Fitting a nanobody to cytochrome b-c1 complex subunit 6

How does a binder grip a surface where greasy and charged side chains lie side by side? This mostly helical site on cytochrome b-c1 complex subunit 6, from Onchocercidae, mixes leucine, isoleucine and methionine with aspartate, glutamate and arginine. Covering hydrocarbon is usually favorable, but a polar group taken out of water needs a new partner.

The target sequence is: MMGDNDEVETQPLTVDEEEVMDSLIKFREECIAHTGKWKKLLDECTERVNSKAKTKESCHYEMVDYIQALDHCAMPKAFAALK

The starting nanobody is: QVQLQESGGGLVQAGGSLRLSCAASGSTSSILTIGWYRQAPGKEREFVAGIFLGVTIYYADSVKGRFTISRDNAKNTVYLQMNSLKPEDTAVYYCAVWSYLNRNGNPFNPDDMDYWGQGTQVTVSS

In silico complex, binder last:
């Protein structure tokens, strides 16, 4: 339960959310290189599930880990830039 | 409340190119995934290309190397550049978005998409 509540950790979307999201997307591009194995794991899972006609496999945990790694780098930069 | 409008479809000869556009309006700051899907007559809707978190791009194997997805930094518009088109690419092309991570699904599963455009027809003649 607590480990699956990642939407609370990635970005609360509020009245100022367009400015925050524009800034966050900019810094995410810079931060892809800092996600290490988490991008590779997501890429491999995504390729695996997209190659099958039908599968019950989900890449949910790979997405969560990747989001956390990416925004760990990008979020502080994005908020600092809004000051 | 996101509205999506596709454009750029048409009739093209095999080997040709088209560029599709998907304009998003409304509550667009919440979008996590935006992607292109296609549906040929009598077939299931299939994933073509998508952007996760605004920066992370994936393609279906059938279009890799021929199609390129991109976004406009200043606009809520996503493009699909389709090169080296084949008759097998003939379909209605839809854009779709997924806005909230609290779903337990894959980012490009059509069952998880929150909003769909109305589609644009692409026809590739031999």
């Amino acid at each position: 339960m607590m480990g699956d509540n990642d939407e609370v950790e990635t970005q609360p979307l509020t009245v100022d959310e367009e400015e925050v999201m524009d800034s966050l997307i900019k810094f995410r591009e810079e931060c892809i290189a800092h996600t290490g194995k988490w991008k590779k794991l997501l890429d491999e899972c995504t390729e695996r599930v997209n190659s099958k006609a039908k599968t019950k496999e989900s890449c949910h945990y790979e997405m969560v880990d990747y989001i956390q790694a990416l925004d760990h780098c990008a979020m502080p930069k994005a908020f600092a830039a809004l000051k | 409340q996101v509205q999506l409008q596709e454009s750029g479809g048409g009739l093209v000869q095999a080997g040709g190119s088209l560029r599709l556009s998907c304009a998003a309006s409304g509550s667009t700051s919440s979008i996590l995934t935006i992607g292109w899907y296609r549906q040929a007559p009598g077939k299931e809707r299939e994933f073509v290309a998508g952007i996760f978190l605004g920066v992370t791009i994936y393609y279906a194997d059938s279009v890799k190397g021929r199609f390129t997805i991109s976004r406009d930094n200043a606009k809520n518009t996503v493009y699909l550049q389709m090169n080296s088109l084949k008759p097998e690419d003939t379909a209605v092309y839809y854009c779709a978005v997924w806005s909230y991570l609290n779903r337990n699904g894959n980012p490009f599963n059509p069952d998880d998409m929150d909003y769909w455009g109305q589609g644009t027809q692409v026809t590739v003649s031999s």

Numbering runs sequentially along each chain, with no antibody scheme applied. Nothing here has been measured: all structures and outcomes are computed predictions.

The nanobody begins with its CDR2 loop against the target's helices, CDR3 reaching toward a neighboring target loop, and CDR1 touching the target's Glu17. Each mutant is built on and compared with the template, meaning the best design so far.

With tryptophan in place of Phe52, predicted affinity falls steeply. This CDR2 phenylalanine nestles among the target's Leu42, Met63, Tyr66 and Ile67, a largely hydrophobic patch well suited to a plain aromatic ring. The mutant has no reliable docked position, which suggests that the larger indole fits the patch poorly.

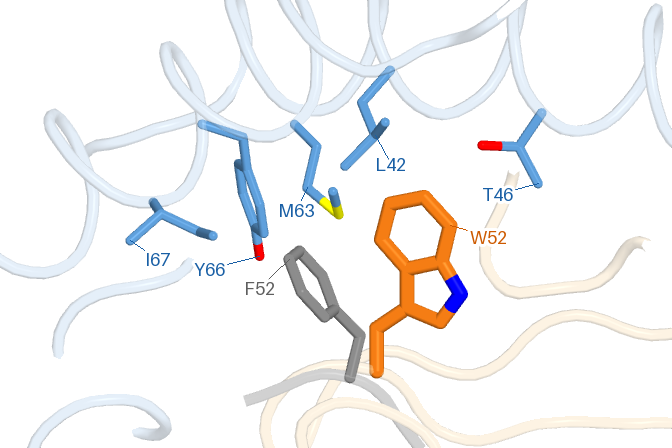
Tryptophan in place of Phe52 near Leu42, Met63, Tyr66 and Ile67, with the old side chain in gray, the new one in orange and target residues in blue. Only one of the repeated predictions is pictured each time, with dashes for its possible hydrogen bonds; the text goes by what most predictions agree on, which may be fewer bonds.

Phenylalanine in place of Tyr100, together with aspartate in place of Pro107, is expected to hurt badly. In CDR3, Tyr100 has no consistent contact, while Pro107 rests on the target's Met63. The complex becomes uncertain. Exchanging a rigid, nonpolar ring for a charge beside methionine is a plausible cause, though the substitutions are not tested separately.

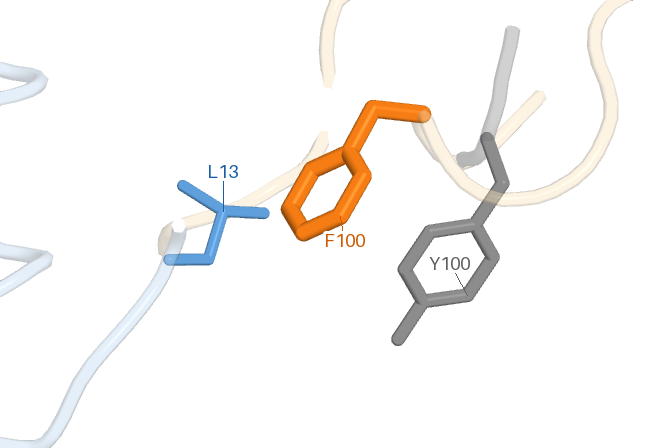
Phenylalanine in place of Tyr100, overlaid on the template's pose, with the target's Leu13.

A mutant with proline in place of Thr33 and arginine in place of Leu101 is predicted to bind far more weakly. Thr33 in CDR1 makes no lasting contact, and Leu101 in CDR3 only grazes the target's Glu7 and Ile67. Such light contacts do not explain why a clear binding mode disappears. Proline could distort CDR1, or arginine could sit poorly near isoleucine.

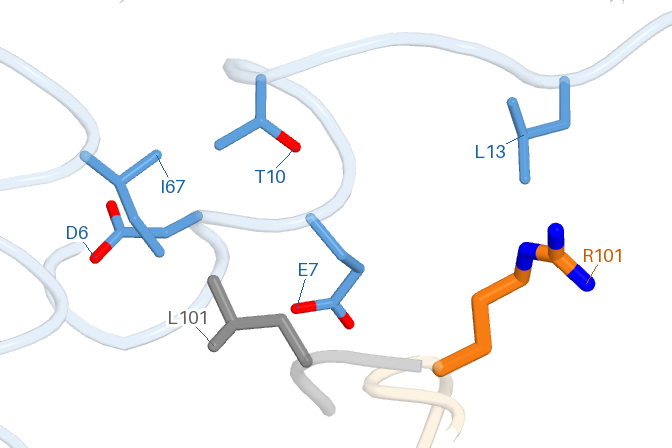
Arginine in place of Leu101, overlaid on the template's pose, with target residues including Glu7 and Ile67.

Asparagine in place of Leu101 plus tyrosine in place of Asn102 gives what is expected to be a much weaker binder. Asn102 has no regular partner on the target, and the mutant cannot be placed with confidence. Leucine may contribute more than its glancing contacts imply, but its neighbor could equally be responsible.

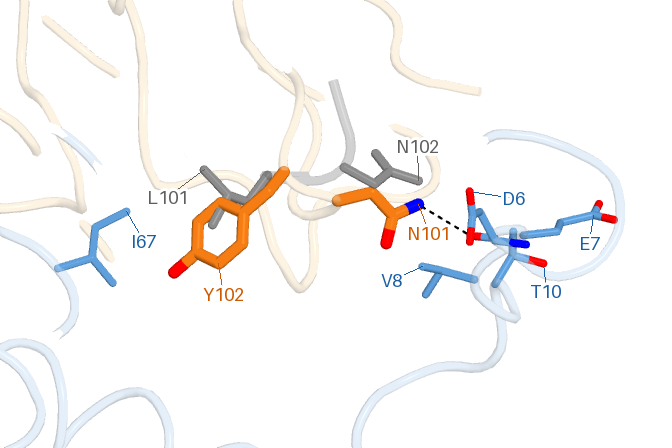
Asparagine in place of Leu101 and tyrosine in place of Asn102, with target residues including Glu7 and Ile67.

Next come phenylalanine in place of Tyr58 and tryptophan in place of Leu101, and predicted affinity drops sharply. Tyr58 in CDR2 lies against the target's Leu42, Asp43 and Thr46 and hydrogen-bonds to Asp43. The mutant lacks the tyrosine hydroxyl and adds bulk to CDR3. Either might account for its uncertain docking.

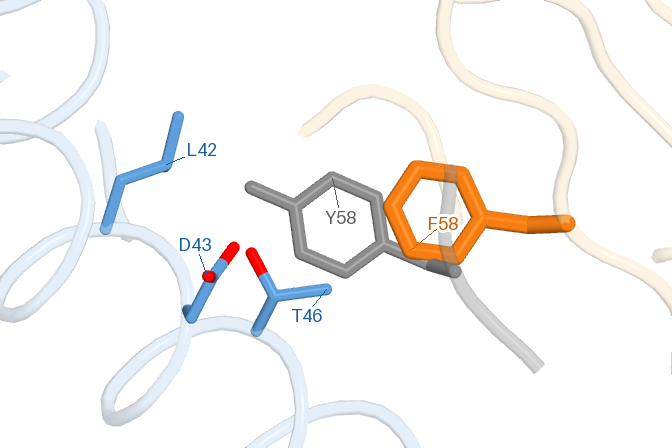
Phenylalanine in place of Tyr58, with the target's Leu42, Asp43 and Thr46.

Combining valine in place of Ser29 with asparagine in place of Gly105 is expected to hurt. In CDR1, valine gives up serine's hydrogen bond to the target's Glu17 and finds no steady replacement. In CDR3, glycine brushes the target's Ser58, His60 and Met63, and asparagine only brushes Ser58 and Met63. The nanobody's Leu32 gains a contact with the target's Ile25, apparently too little to compensate.

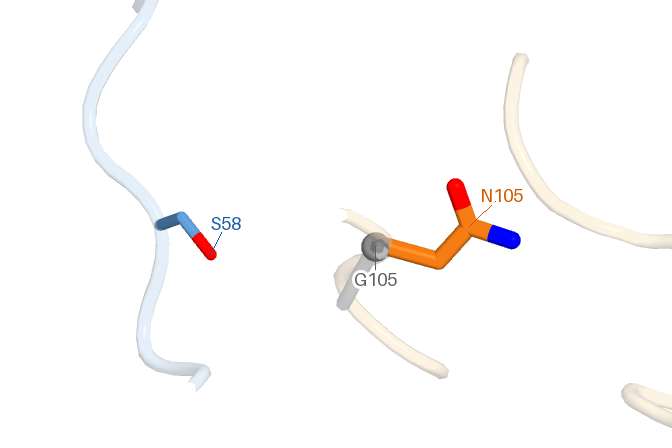
Asparagine in place of Gly105, with the target's Ser58.

On its own, phenylalanine in place of Tyr58 is predicted to bind much more weakly, again without a dependable pose. This substitution is thus enough to explain the earlier pairing with tryptophan. The ring remains and only the hydroxyl goes, so the hydrogen bond to the target's Asp43 probably matters a great deal. Without it, the carboxylate faces a ring that cannot stand in for water.

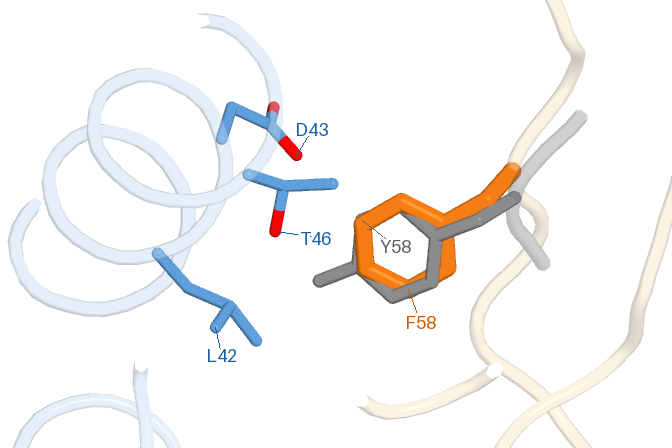
Phenylalanine in place of Tyr58 as a single substitution, beside the target's Leu42, Asp43 and Thr46.

For tyrosine in place of Phe52 with phenylalanine in place of Leu53, predicted affinity falls a long way. Leu53 leans on the target's Arg28, Tyr66 and Ile67, and its backbone hydrogen-bonds to Arg28. The mutant finds no convincing fit. Enlarging adjacent side chains may crowd this part of CDR2, and the new hydroxyl could be unwelcome in Phe52's greasy surroundings.

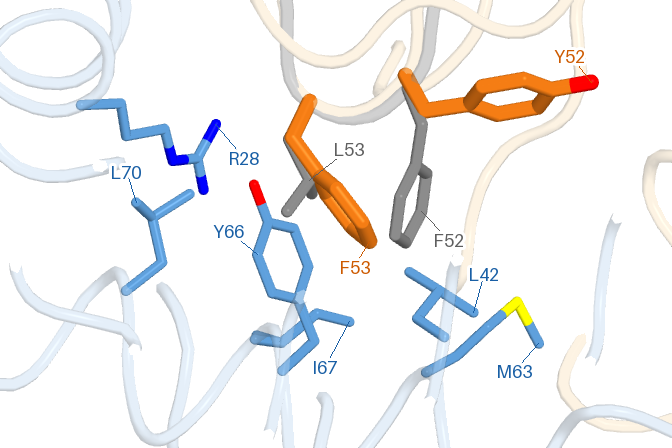
Tyrosine in place of Phe52 and phenylalanine in place of Leu53, overlaid on the template's pose, with target residues including Arg28, Met63, Tyr66 and Ile67.

Phenylalanine in place of Gly105 is expected to make a weaker binder. Glycine's faint contacts with the target's Ser58, His60 and Met63 give way to an ill-defined complex. A stiff aromatic side chain may suit this fairly polar spot poorly, although the contacts do not establish a cause.

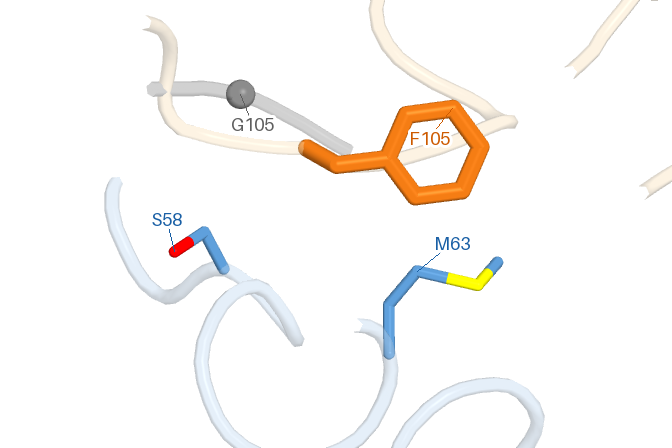
Phenylalanine in place of Gly105, with the target's Ser58 and Met63.

Glycine in place of Ser29 leaves predicted affinity essentially unchanged, and the template stays as it is. The hydrogen bond to the target's Glu17 vanishes, leaving a light touch on Met21. That bond seems dispensable, perhaps because water replaces it readily, so its loss alone is unlikely to explain the earlier valine and asparagine mutant.

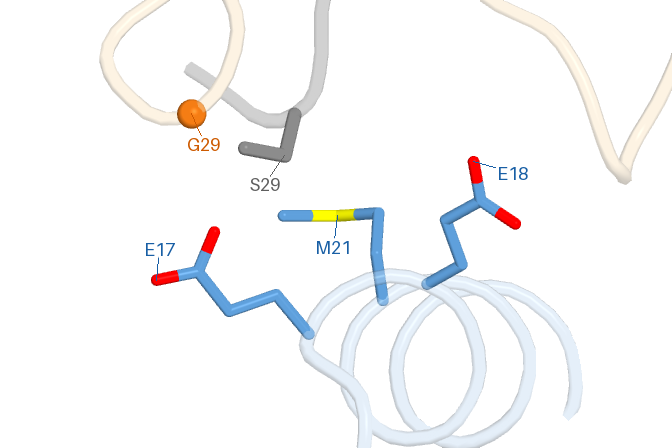
Glycine in place of Ser29, with the target's Glu17, Glu18 and Met21.

Phenylalanine in place of Leu53, this time with proline in place of Gly54, is expected to hurt severely. Gly54 only skims the target's Ile25, but glycine allows backbone angles that proline forbids. A reshaped CDR2 could displace the neighboring hydrogen bond to the target's Arg28, or the phenylalanine could be too large. With no trustworthy pose, both remain possible.

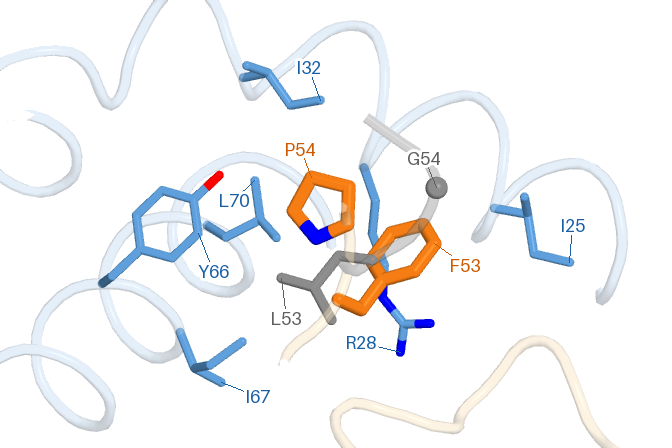
Phenylalanine in place of Leu53 and proline in place of Gly54, with target residues including Ile25, Arg28, Tyr66 and Ile67.

Put alanine in place of Ser30 and aspartate in place of Asn106, and the nanobody is predicted to bind far more weakly. Ser30 has no stable contact, whereas Asn106 in CDR3 touches the target's Ser58 and hydrogen-bonds to the backbone of Glu57 and Cys59. The mutant's placement is unresolved. Aspartate is the likelier cause, since it loses the amide's hydrogen bond donor and brings negative charge near a glutamate.

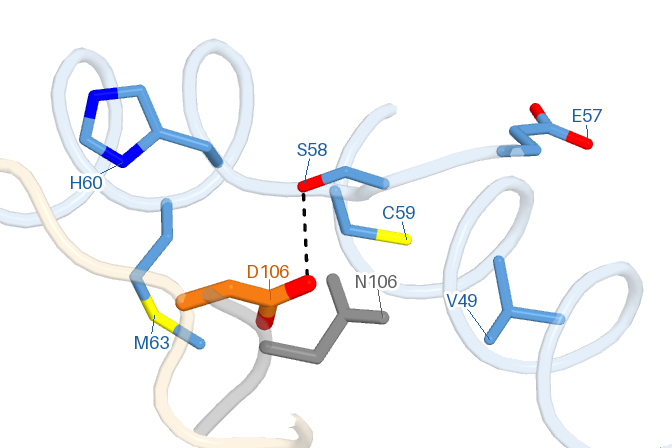
Aspartate in place of Asn106, with the target's Glu57, Ser58, Cys59 and nearby residues.

With valine in place of Asn104, predicted affinity rises. The asparagine in CDR3 has no persistent contact, but valine settles against the target's His60. A compact hydrocarbon can cover an imidazole ring without needing hydrogen bonds of its own, which may be the advantage. This mutant becomes the template.

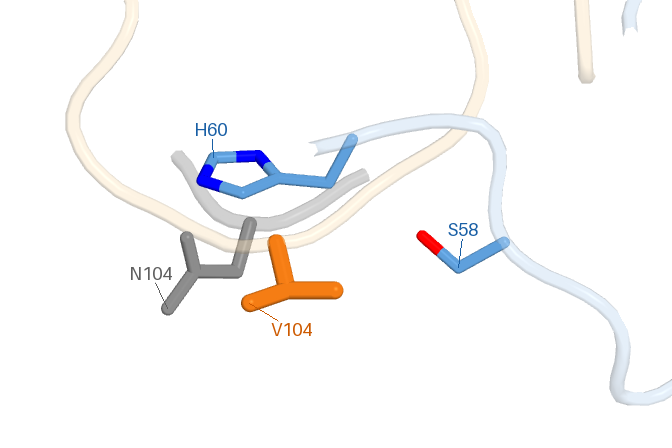
Valine in place of Asn104, with the target's Ser58 and His60.

Asparagine in place of Ser29 and leucine in place of Arg103 together are expected to give a weaker binder. In this template, Ser29 just grazes the target's Glu17 and Met21; asparagine packs against both and hydrogen-bonds to Glu17. Leu103 turns arginine's faint touch on the target's His60 into a backbone hydrogen bond. Elsewhere, though, the nanobody's Leu101 and Val104 lose their packing on His60, and its framework Arg71 leaves the target's Ile25. The lost packing seems to outweigh the new bonds.

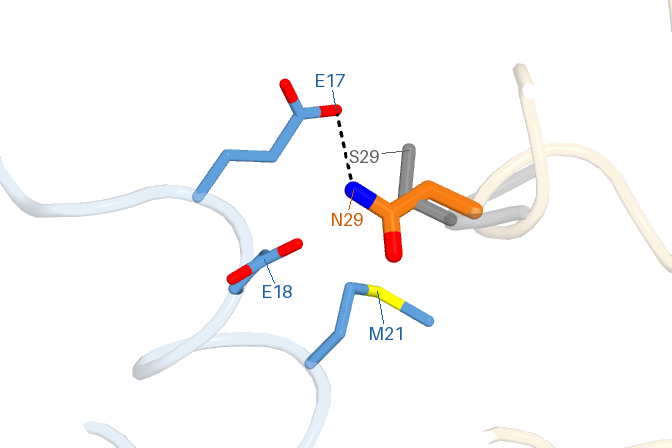
Asparagine in place of Ser29, with the target's Glu17, Glu18 and Met21.

Valine in place of Phe52 is expected to hurt greatly, and no credible complex emerges. It keeps the hydrophobic character but probably cannot span the target's Leu42, Met63, Tyr66 and Ile67. With both larger and smaller replacements disfavored, this patch appears to select for shape as well as greasiness.

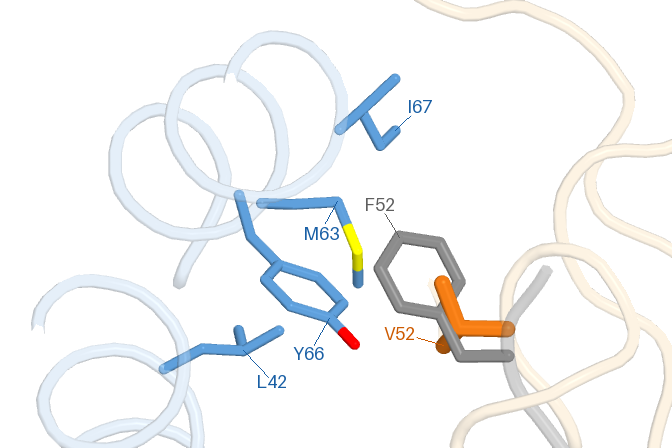
Valine in place of Phe52, with the target's Leu42, Met63, Tyr66 and Ile67.

Predicted affinity plunges with methionine in place of Tyr58 and arginine in place of Trp98. Methionine cannot reproduce tyrosine's hydrogen bond to the target's Asp43, and arginine puts a charge where the CDR3 tryptophan covers the target's Met63. The docking is again indeterminate. Since losing the hydroxyl is already so costly, this says little about Trp98 itself.

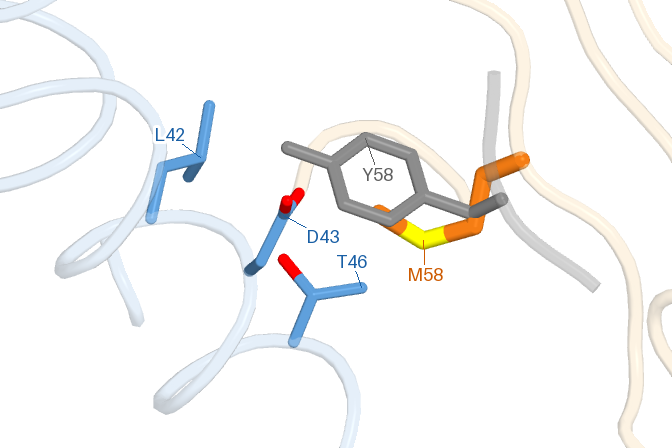
Methionine in place of Tyr58, with the target's Leu42, Asp43 and Thr46.

The mutant with valine in place of Leu53 and arginine in place of Gly105 is predicted to bind more tightly. Valine keeps the backbone hydrogen bond to the target's Arg28 and the packing on Ile67, while giving up leucine's packing on Arg28, Tyr66 and Leu70. Arg105 retains the backbone hydrogen bond that glycine makes to the target's Ser58 in this template, packs against that serine, and pairs backbone to backbone with Cys59 and His60.

Nearby, the nanobody's Leu101 gains a backbone hydrogen bond to the target's His60 and packs on Met63 and Ile67, although Val104 stops packing on His60 and Asn106 on Ser58. A better-seated CDR3 is a reasonable explanation, but neither substitution can take the credit alone. Both join Val104 in the template.

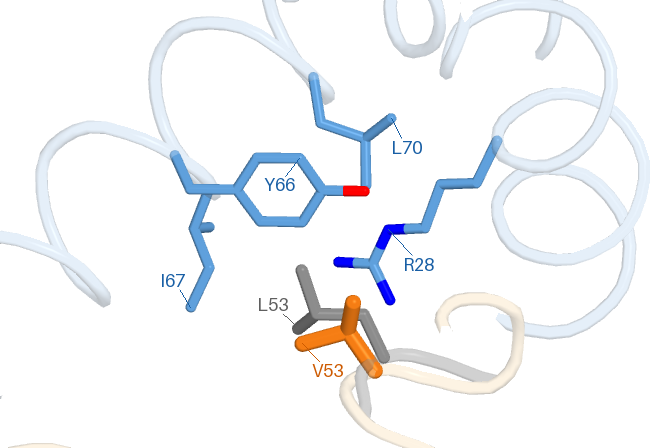
Valine in place of Leu53, with the target's Arg28, Tyr66, Ile67 and Leu70.

Arginine in place of Gly54 with tyrosine in place of Pro107 is expected to yield a far weaker binder. Glycine lies lightly against the target's Ile25, and proline now fits against Thr46 and Met63. The mutant has no well-defined pose. Each substitution adds bulk and removes a residue with unusual backbone geometry, so either loop could be disturbed.

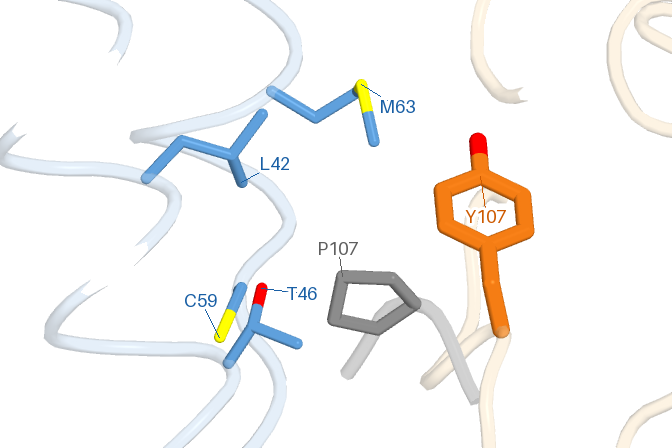
Tyrosine in place of Pro107, with the target's Leu42, Thr46, Cys59 and Met63.

The best design overall carries valine in place of Leu53, valine in place of Asn104 and arginine in place of Gly105. It has a confidently modelled interface and is predicted to bind much more tightly than the starting nanobody.

Its sequence is: QVQLQESGGGLVQAGGSLRLSCAASGSTSSILTIGWYRQAPGKEREFVAGIFVGVTIYYADSVKGRFTISRDNAKNTVYLQMNSLKPEDTAVYYCAVWSYLNRVRNPFNPDDMDYWGQGTQVTVSS

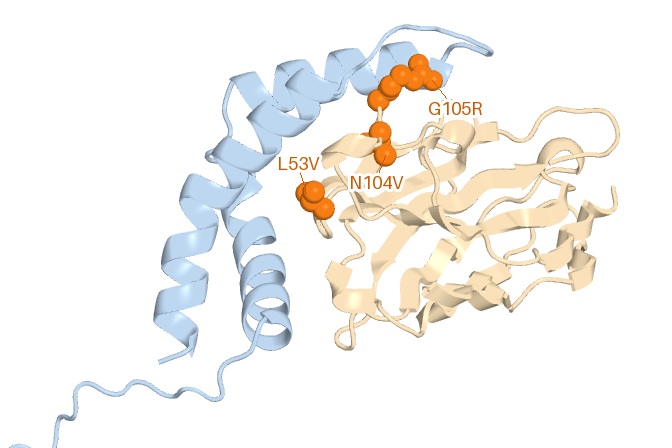
The final complex, with the target in pale blue, the nanobody in pale orange and side chains that differ from the start as orange spheres.

On this target, the predictions favor a closely fitted CDR2. The nanobody's position 52 wants phenylalanine for the patch formed by the target's Leu42, Met63, Tyr66 and Ile67, and position 58 wants tyrosine for its hydroxyl bond to Asp43. An aliphatic residue at 53 works, with its backbone bonded to the target's Arg28, while the nanobody's Val55 and Thr56 extend the contact to the target's Ile32 and Tyr66.

In CDR3, they favor nonpolar side chains around the target's Met63, supplied by Trp98, Leu101, Val104 and Pro107. They also favor hydrogen bonds along the target's stretch from Glu57 to His60, made by Asn106 and the backbones of Leu101, Val104 and Arg105. The framework adds Phe47 against the target's Asn50, Arg71 against Ile25, and a salt bridge from Lys75 to Asp22.

The clearest things to avoid are resizing Phe52, removing the hydroxyl of Tyr58 and putting phenylalanine at 105. Phenylalanine at 53, aspartate at 106 and replacements of Gly54, Leu101 or Pro107 also look risky, though that evidence comes only from paired substitutions. A hydrogen bond from CDR1 to the target's Glu17 appears optional, and the predictions do not favor trading CDR3 packing for it.